A tryptophan set in a loop, beside a patch of strands, marks the binding site on the target, a DUF995 domain-containing protein from Mesorhizobium. The binder was a helical miniprotein of 67 residues.

Target sequence: MKALTLSILIVGLTTIPALSETMPKGAAPVTSADISSMFGGRTYTFKEKAANGKTVNISWFLGTDGKMLGYTGNGPSYAVGTWTASDGKLCVSNKWKGSWGESTSGDCQLWARDTKNPKKLYRAEITKGGDYTAYKPNLKVGDSISKEIEALKRKLK

Starting binder sequence: DEEDIREVARLAKEHGMSAHELMLLYSSTDGDPVAAIEELVEYIKRQGEESQKPLIRAIEEVLRRMQ

Predicted structure:
Amino acid sequence: MKALTLSILIVGLTTIPALSETMPKGAAPVTSADISSMFGGRTYTFKEKAANGKTVNISWFLGTDGKMLGYTGNGPSYAVGTWTASDGKLCVSNKWKGSWGESTSGDCQLWARDTKNPKKLYRAEITKGGDYTAYKPNLKVGDSISKEIEALKRKLK
Amino acid sequence: DEEDIREVARLAKEHGMSAHELMLLYSSTDGDPVAAIEELVEYIKRQGEESQKPLIRAIEEVLRRMQ
């Protein structure tokens, strides 16, 4: 009998090389605790540009239990997954679904704040490998997307 | 059909497009998979790289079967 030594190295992180995230002068990463309090229990809405140049509205409901829901603002896609906060990072791990099928993804945003004016926030979009830009997140208390998701699920059946 | 959509997704991943980018593309066309694939082909063509021509032809073959 071959006795294979099972070396389980559990690597609990997915690393994405950061190529061009230059921190704004005088800024520091938003702490894990502050990211959790800023986003937890809220629906965060933002825009991303698709490869065809069109803008897609994305909403993430980030539950205080670490679960998340996603929705594209025009449909046709929704997501179910989890989210985490770490120093300077807001990440989701989720599965997107729609009439087009399914796509599992991990997505992170980098968050920084001015050390002298902590109300001034910056965000970097990981999908672009891009720079921080001044950004005020669109946050709404509570889950404002579950009704849209349930309606979409019924359309997909 | 879903099999054709998954084949395009496989081909696009061979081109280096992430699953997230594919989701955005399909979402940008209101969930119309033919329109999304047409716009993917145009995006790749605009890059103008000769090495991408076999990928373009493979995706166009799938697109033709969907129509």
């Amino acid at each position: 009998m071959k006795a294979l030594t099972l070396s389980i190295l559990i690597v609990g992180l997915t690393t994405i090389p950061a190529l061009s995230e230059t921190m704004p002068k005088g800024a520091a990463p938003v702490t894990s605790a502050d990211i959790s309090s800023m986003f937890g229990g809220r629906t965060y809405t933002f825009k991303e540009k698709a490869a065809n140049g069109k803008t897609v509205n994305i909403s993430w409901f980030l539950g205080t239990d670490g679960k998340m829901l996603g929705y594209t603002g025009n449909g046709p896609s929704y997501a179910v997954g989890t989210w985490t906060a770490s120093d300077g990072k807001l990440c989701v791990s989720n599965k997107w679904k729609g009439s087009w099928g399914e796509s599992t993804s991990g997505d992170c945003q980098l968050w920084a704040r001015d050390t002298k004016n902590p109300k001034k926030l910056y965000r970097a979009e990981i999908t672009k490998g891009g720079d921080y830009t001044a950004y005020k997140p669109n946050l709404k208390v509570g889950d404002s997307i579950s009704k849209e998701i349930e309606a979409l699920k019924r359309k997909l059946k | 059909d879903e099999e054709d959509i998954r084949e395009v997704a496989r081909l696009a991943k061979e081109h280096g497009m992430s699953a997230h980018e594919l989701m955005l593309l399909y979402s940008s066309t209101d969930g119309d998979p033919v329109a999304a694939i047409e716009e993917l082909v145009e995006y790749i063509k605009r890059q103008g790289e000769e090495s991408q021509k076999p990928l373009i032809r493979a995706i166009e073959e799938v697109l033709r079967r969907m129509q």

In the starting model, the binder's Ile5, Met23 and Tyr26 gathered around that tryptophan, Trp100 of the target. The binder's second helix lay against the strands, and its third reached the target loop carrying Ala51 and Asn52. All structures and binding outcomes here were computed, not measured. Each mutant was built on the running best, initially the starting design, and compared with it.

## Mutant 1: Asp30Ser

Asp30Ser left computed binding essentially unchanged. This binder loop residue had only grazed the target's Asn74, and serine grazed the target's Gly75 instead. The binder moved somewhat, and its Gly31 gained a backbone hydrogen bond to that glycine. The charge apparently mattered little at this peripheral position, and the starting design remained the running best.

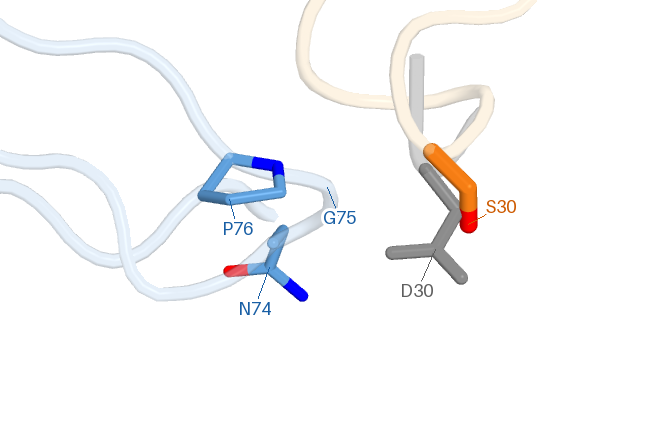
Asp30Ser beside target Asn74, Gly75 and Pro76, with the old side chain in gray, the new one in orange and target residues in blue. The close-ups each come from a single predicted structure, whose polar contacts are dashed; the text goes by what most predictions agree on, which may be fewer bonds.

## Mutant 2: Glu39Lys

Glu39Lys was predicted to diminish binding. From the binder's third helix, the glutamate had hydrogen-bonded to the target's Asn52 and formed a salt bridge with its Lys54. The mutant could not be placed reliably on the target, so its contacts were unknown. Repulsion between the new lysine and target Lys54 was a plausible cause. Glutamate stayed.

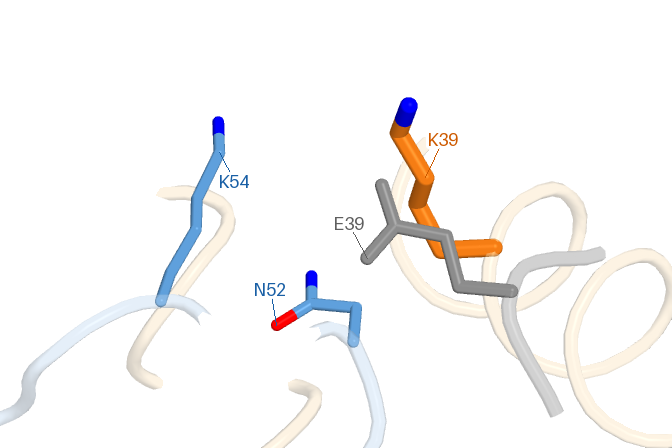
Glu39Lys with target Asn52 and Lys54.

## Mutant 3: Ser28Ala + Leu40Tyr

With Ser28Ala + Leu40Tyr, computed binding went up sharply. Ser28, in the binder's second helix, had hydrogen-bonded to target Asn52 and rested against target Lys54. Alanine made only glancing contact with these and with the target's Ala50 and Val56. Position 40, in the third helix, had no consistent contact with the target as either leucine or tyrosine.

The interface also changed elsewhere. The binder's Glu2 came against target Ser99, while its Arg6 hydrogen-bonded to that serine's backbone and lay against target Trp100. The binder's His20 lost its hydrogen bond to target Glu48, and its Glu39 lost both the hydrogen bond and the salt bridge.

Alanine favors helices and has no hydroxyl to satisfy, and tyrosine may have altered how the helices fitted together. The local contacts did not explain the gain, however, and neither replacement could be credited alone. Both were carried forward in the new running best.

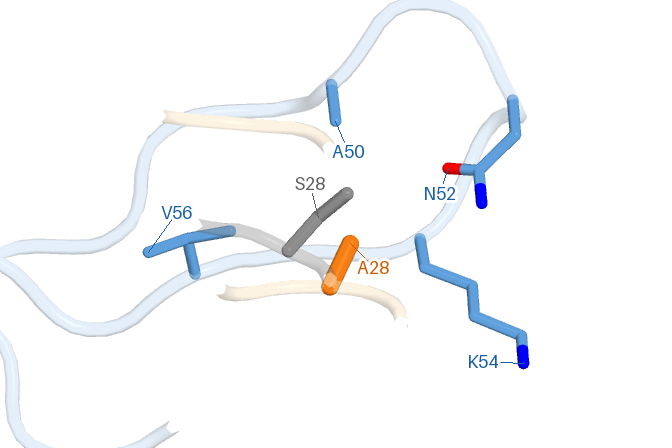
Ser28Ala among target Ala50, Asn52, Lys54 and Val56.

## Mutant 4: Ala9Leu

Computed binding went down with Ala9Leu. Both side chains, projecting from the binder's first helix, touched target Trp100. With leucine, the binder regained the bond from His20 to target Glu48 and added a contact from Leu25 to target Ala50. But its Ser18 and Ser27 lost hydrogen bonds to the target's Ser103 and Thr72, respectively, and its Met23 left target Ser77. Extra bulk beside the tryptophan probably disturbed the seating of the binder. Alanine was kept.

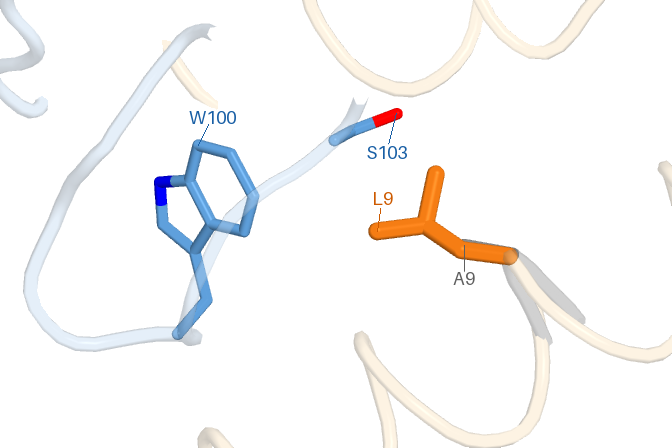
Ala9Leu near target Trp100 and Ser103, with the old binder laid onto the new pose.

## Mutant 5: Glu39Lys + Arg46Tyr

Glu39Lys + Arg46Tyr was predicted to diminish binding greatly. In the running best, these third-helix residues both met the same target loop: Glu39 rested against Asn52, and Arg46 donated a hydrogen bond to the backbone of Ala51. The prediction gave no dependable arrangement for the mutant. Lysine was suspect because of its earlier result, although this pair alone could not apportion the loss. Neither replacement was retained.

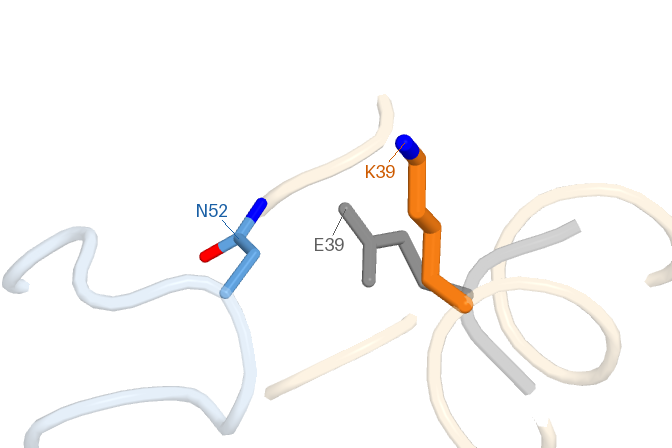
Glu39Lys next to target Asn52.

## Mutant 6: Leu24Glu

Leu24Glu sent computed binding steeply down. Leucine, in the middle of the binder's second helix, had lain against the target's Ala50 and Glu48. The replacement put a negative charge close to that same glutamate. It found a salt bridge with target Lys128, but the binder shifted and its Ala9 lost touch with target Trp100. The new ion pair seemingly could not make up for charge repulsion and lost nonpolar contact, and leucine stayed.

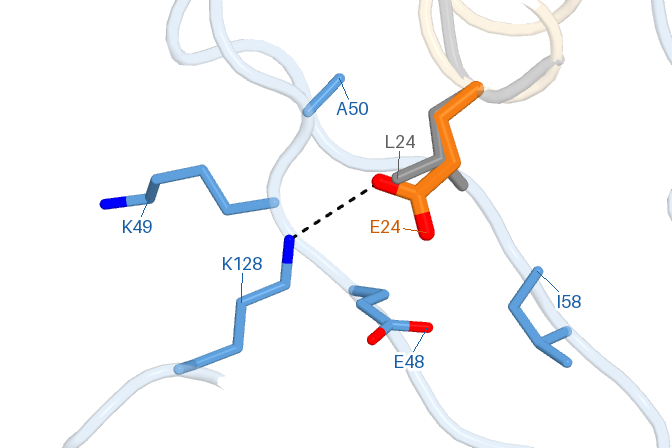
Leu24Glu with target Glu48, Ala50 and Lys128.

## Mutant 7: Ser27Gln + Arg46Val

Computed binding went down a long way with Ser27Gln + Arg46Val. From the binder's second helix, Ser27 had touched target Val56 and hydrogen-bonded to target Thr72 and the backbone of target Asn74. Glutamine kept the valine contact but bonded to the backbone of target Gly75 instead. Valine at binder position 46 lost the arginine's hold on target Ala51.

Nearby, the binder's Tyr26 lost its contact with target Gly75 and its hydrogen bond to target Ser99, and its Asp30 lost a hydrogen bond to target Asn74. Disruption of this polar network may have been costly, but valine is also a poor helix former, and the effects could not be separated. The running best stood.

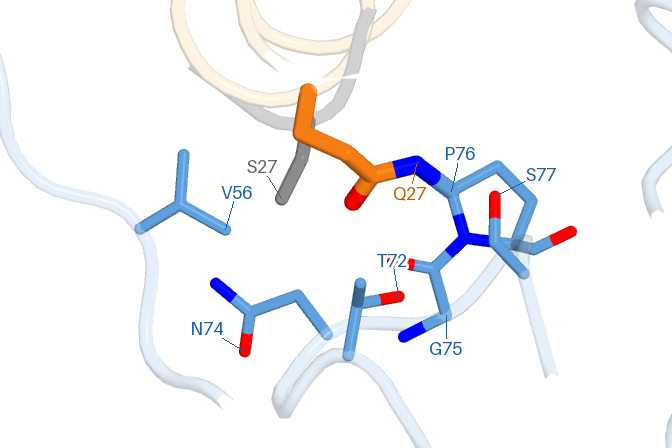
Ser27Gln near target Val56, Thr72, Asn74 and Gly75.

## Mutant 8: Ile5Leu + Asp30Val

Ile5Leu + Asp30Val was predicted to diminish binding severely. Ile5, in the binder's first helix, had rested on target Trp100, and its loop residue Asp30 had hydrogen-bonded to target Asn74. No trustworthy model of the mutant complex emerged. Leucine might have fitted the tryptophan less well, or the branched, nonpolar valine might have strained the loop. The cause remained unresolved, and both replacements were dropped.

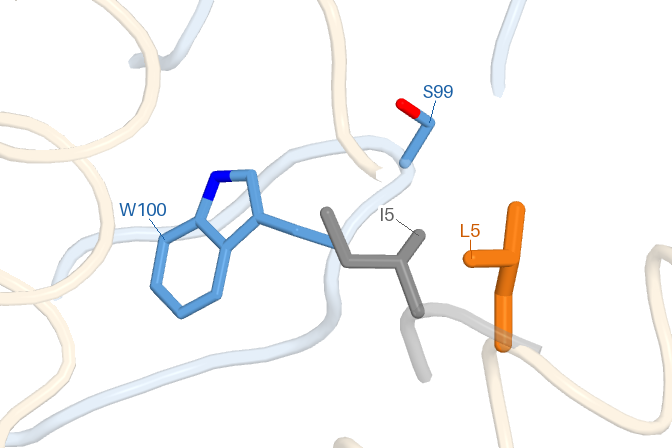
Ile5Leu beside target Ser99 and Trp100, with the mutant laid onto the earlier design's pose.

## Mutant 9: Arg6Phe

Arg6Phe brought computed binding far down. This first-helix arginine had combined two roles, lying against the target's Ser99 and Trp100 while donating a hydrogen bond to the serine's backbone. Phenylalanine touched the target's Trp100 and Gly101 but had no donor to offer.

The binder's Ser27 gained contact with target Asn74, yet lost its bond to target Thr72. The binder's Tyr26 also lost its bond to target Ser99, and its Ala9 left the tryptophan. Arginine was retained; its long chain and polar tip appeared to secure this loop in a way the aromatic ring could not.

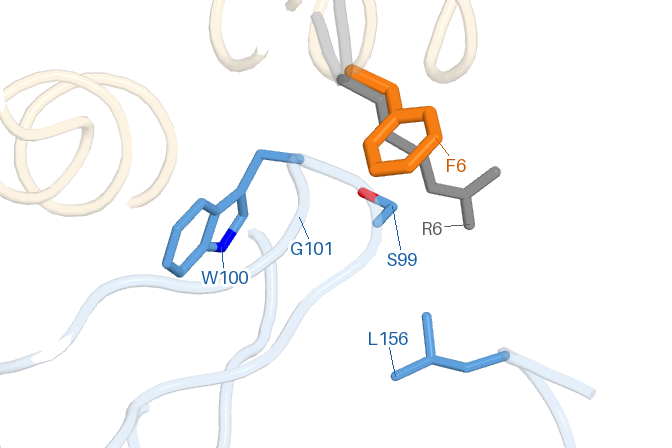
Arg6Phe against target Ser99, Trp100 and Gly101.

## Mutant 10: Tyr43Phe

Tyr43Phe made no appreciable difference to computed binding. Either ring, extending from the binder's third helix, lay against target Ala51. The contact therefore seemed to depend on the ring, with little help from the hydroxyl. The running best kept its tyrosine.

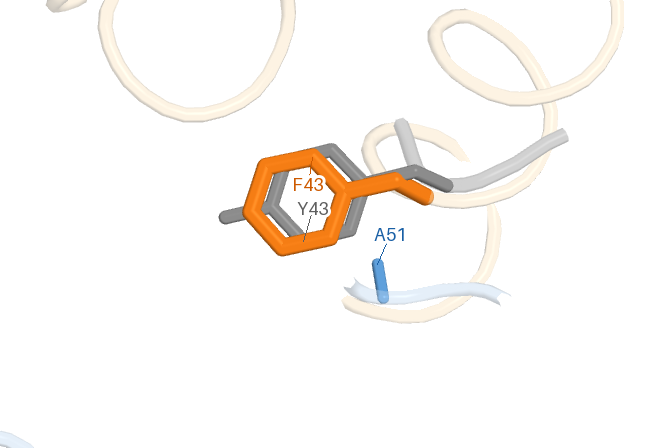
Tyr43Phe beside target Ala51.

## Mutant 11: Arg46Tyr

With Arg46Tyr alone, computed binding held level. The hydrogen bond to the backbone of target Ala51 disappeared, and tyrosine formed no lasting contact in its place, so that bond appeared dispensable. This pointed to Glu39Lys as the main liability in mutant 5. It also suggested that losing the bond did not by itself explain mutant 7. Arginine stayed.

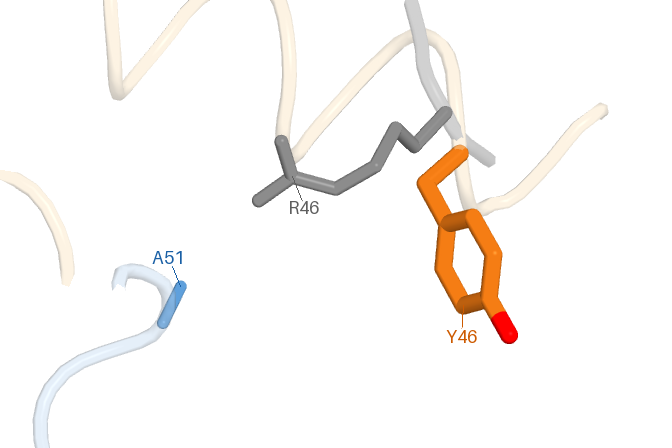
Arg46Tyr near target Ala51.

## Mutant 12: His20Tyr

His20Tyr was predicted to boost binding. In the running best, this residue at the start of the binder's second helix had contributed only a backbone hydrogen bond to target Ser103. Tyrosine preserved that bond, added one to target Glu48, and settled against the target's Glu48, Trp96 and Ser105. Its larger ring probably covered the strand surface more fully while bringing a hydroxyl within reach of the carboxylate. This mutant became the running best.

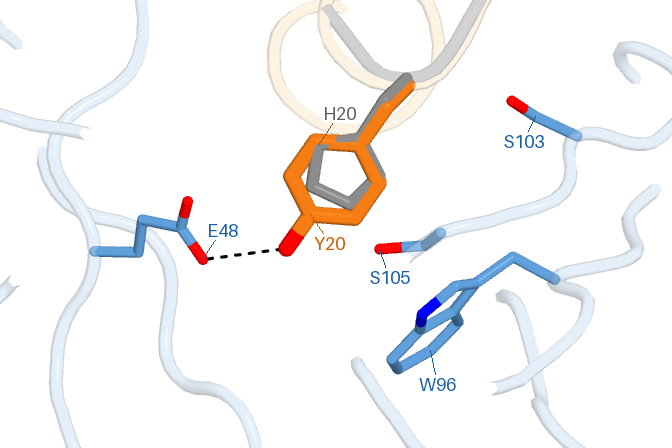
His20Tyr among target Glu48, Trp96, Ser103 and Ser105.

## Mutant 13: Asp30Glu

Computed binding was about the same after Asp30Glu. In the running best, the binder's aspartate merely brushed the target's Asn74 and Gly75, and the longer glutamate did likewise. Together with the serine mutant, this suggested a loop position tolerant of different polar side chains. The replacement was not adopted.

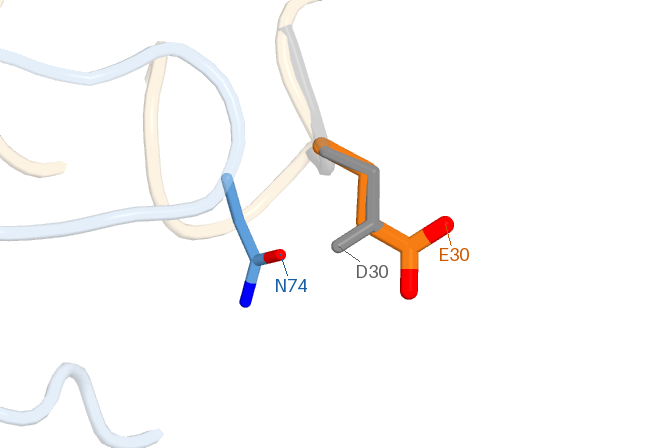
Asp30Glu beside target Asn74.

## Mutant 14: Ser27Glu

Ser27Glu neither raised nor lowered computed binding to any real extent. Glutamate kept the serine's contact with target Val56 and its hydrogen bonds to target Thr72 and the backbone of target Gly73 and Asn74. It also bonded to the backbone of target Gly75 and fitted more closely against the threonine and asparagine. The binder's Leu24, however, lost contact with target Val56, perhaps offsetting these gains.

A longer side chain could evidently fit here, so length alone was an unlikely explanation for the glutamine-containing mutant 7. Serine remained in the running best.

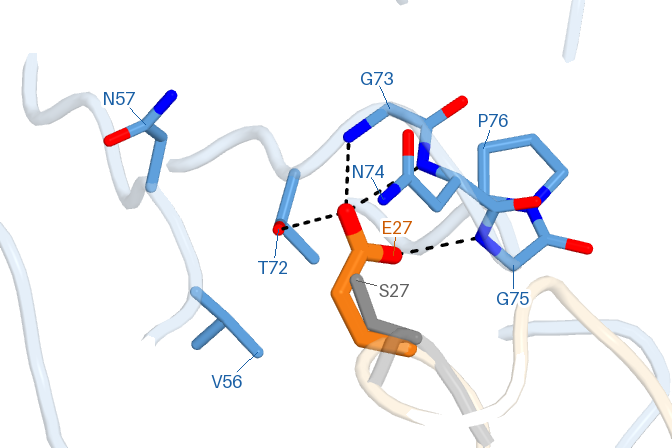
Ser27Glu with target Val56, Thr72, Gly73, Asn74 and Gly75.

## Mutant 15: Ser27Glu + Glu39Asp

Ser27Glu + Glu39Asp also left computed binding roughly where it was. The binder's Glu27 repeated its contacts from the previous mutant, and its Leu24 again parted from target Val56. Aspartate at position 39 stayed against target Asn52 and added a hydrogen bond to it, while the binder's Leu25 reached target Ala51. Shortening the acid thus seemed harmless where reversing its charge had not been, but the extra contacts brought no predicted advantage. Neither replacement was carried forward.

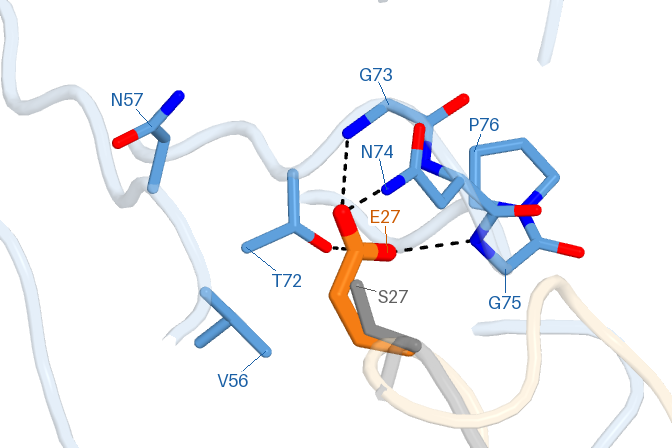
Ser27Glu in the double mutant, near target Val56, Thr72 and the Gly73 to Gly75 stretch.

## Mutant 16: Ala9Phe

Ala9Phe made computed binding go down. Like alanine, phenylalanine touched target Trp100, but the binder's Ile5 no longer did, and its Ser18 and Ala19 lost their hydrogen bonds to target Ser103. New contacts from binder Lys13 to the backbone of target Glu102 and from binder Leu25 to target Ala51 did not compensate. As with leucine, a large side chain here seemed to displace useful neighboring interactions, and alanine was kept.

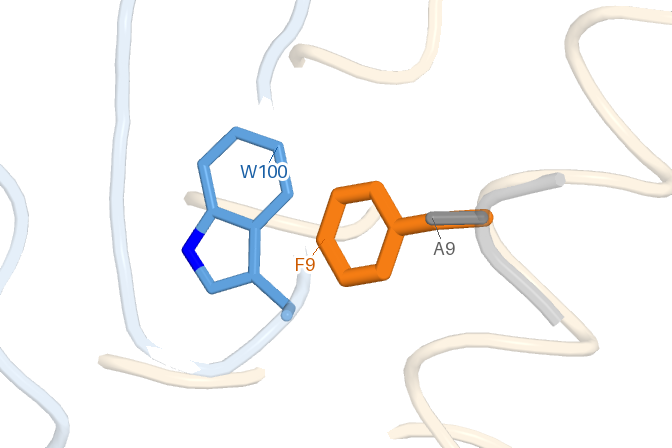
Ala9Phe against target Trp100.

## What the target wants from a binder

The best design overall was mutant 12, which carried His20Tyr + Ser28Ala + Leu40Tyr. Its interface was modelled with confidence, and its computed binding was far above that of the starting design.

Final binder sequence: DEEDIREVARLAKEHGMSAYELMLLYSATDGDPVAAIEEYVEYIKRQGEESQKPLIRAIEEVLRRMQ

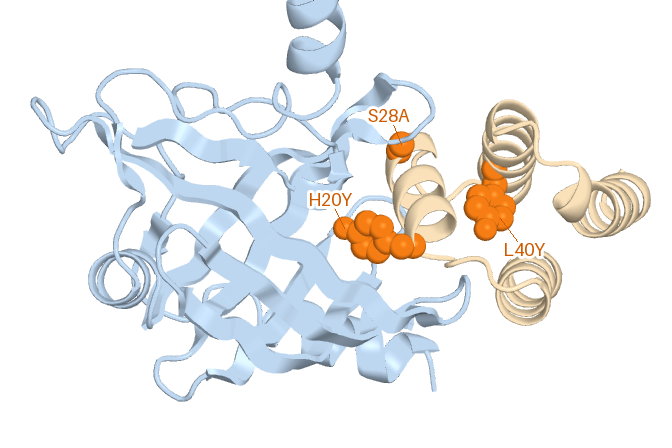
The final complex, with the target in pale blue, the binder in pale orange and the side chains that differ from the start as orange spheres.

The predictions favored a close fit around target Trp100, supplied by the binder's Ile5, Arg6, Ala9, Met23 and Tyr26. Position 9 did best small, and position 6 with an arginine able to bond to the loop backbone. Across the target's strands, they favored tyrosine at binder position 20, reaching Glu48 and Trp96, and nonpolar leucine at 24, over Ala50 and Val56. Serine or glutamate at binder position 27 could engage target Thr72 and the adjoining loop. Ala28 and Tyr40 were favored in the binder as a pair.

Toward the edges there was more freedom. Binder position 30 accepted serine or either acid, 39 either acid, 43 either tyrosine or phenylalanine, and 46 arginine or tyrosine. The predictions argued against bulk at 9, phenylalanine at 6, a negative charge at 24 beside target Glu48, and lysine at 39 near target Lys54, as well as the pairs Ser27Gln + Arg46Val and Ile5Leu + Asp30Val.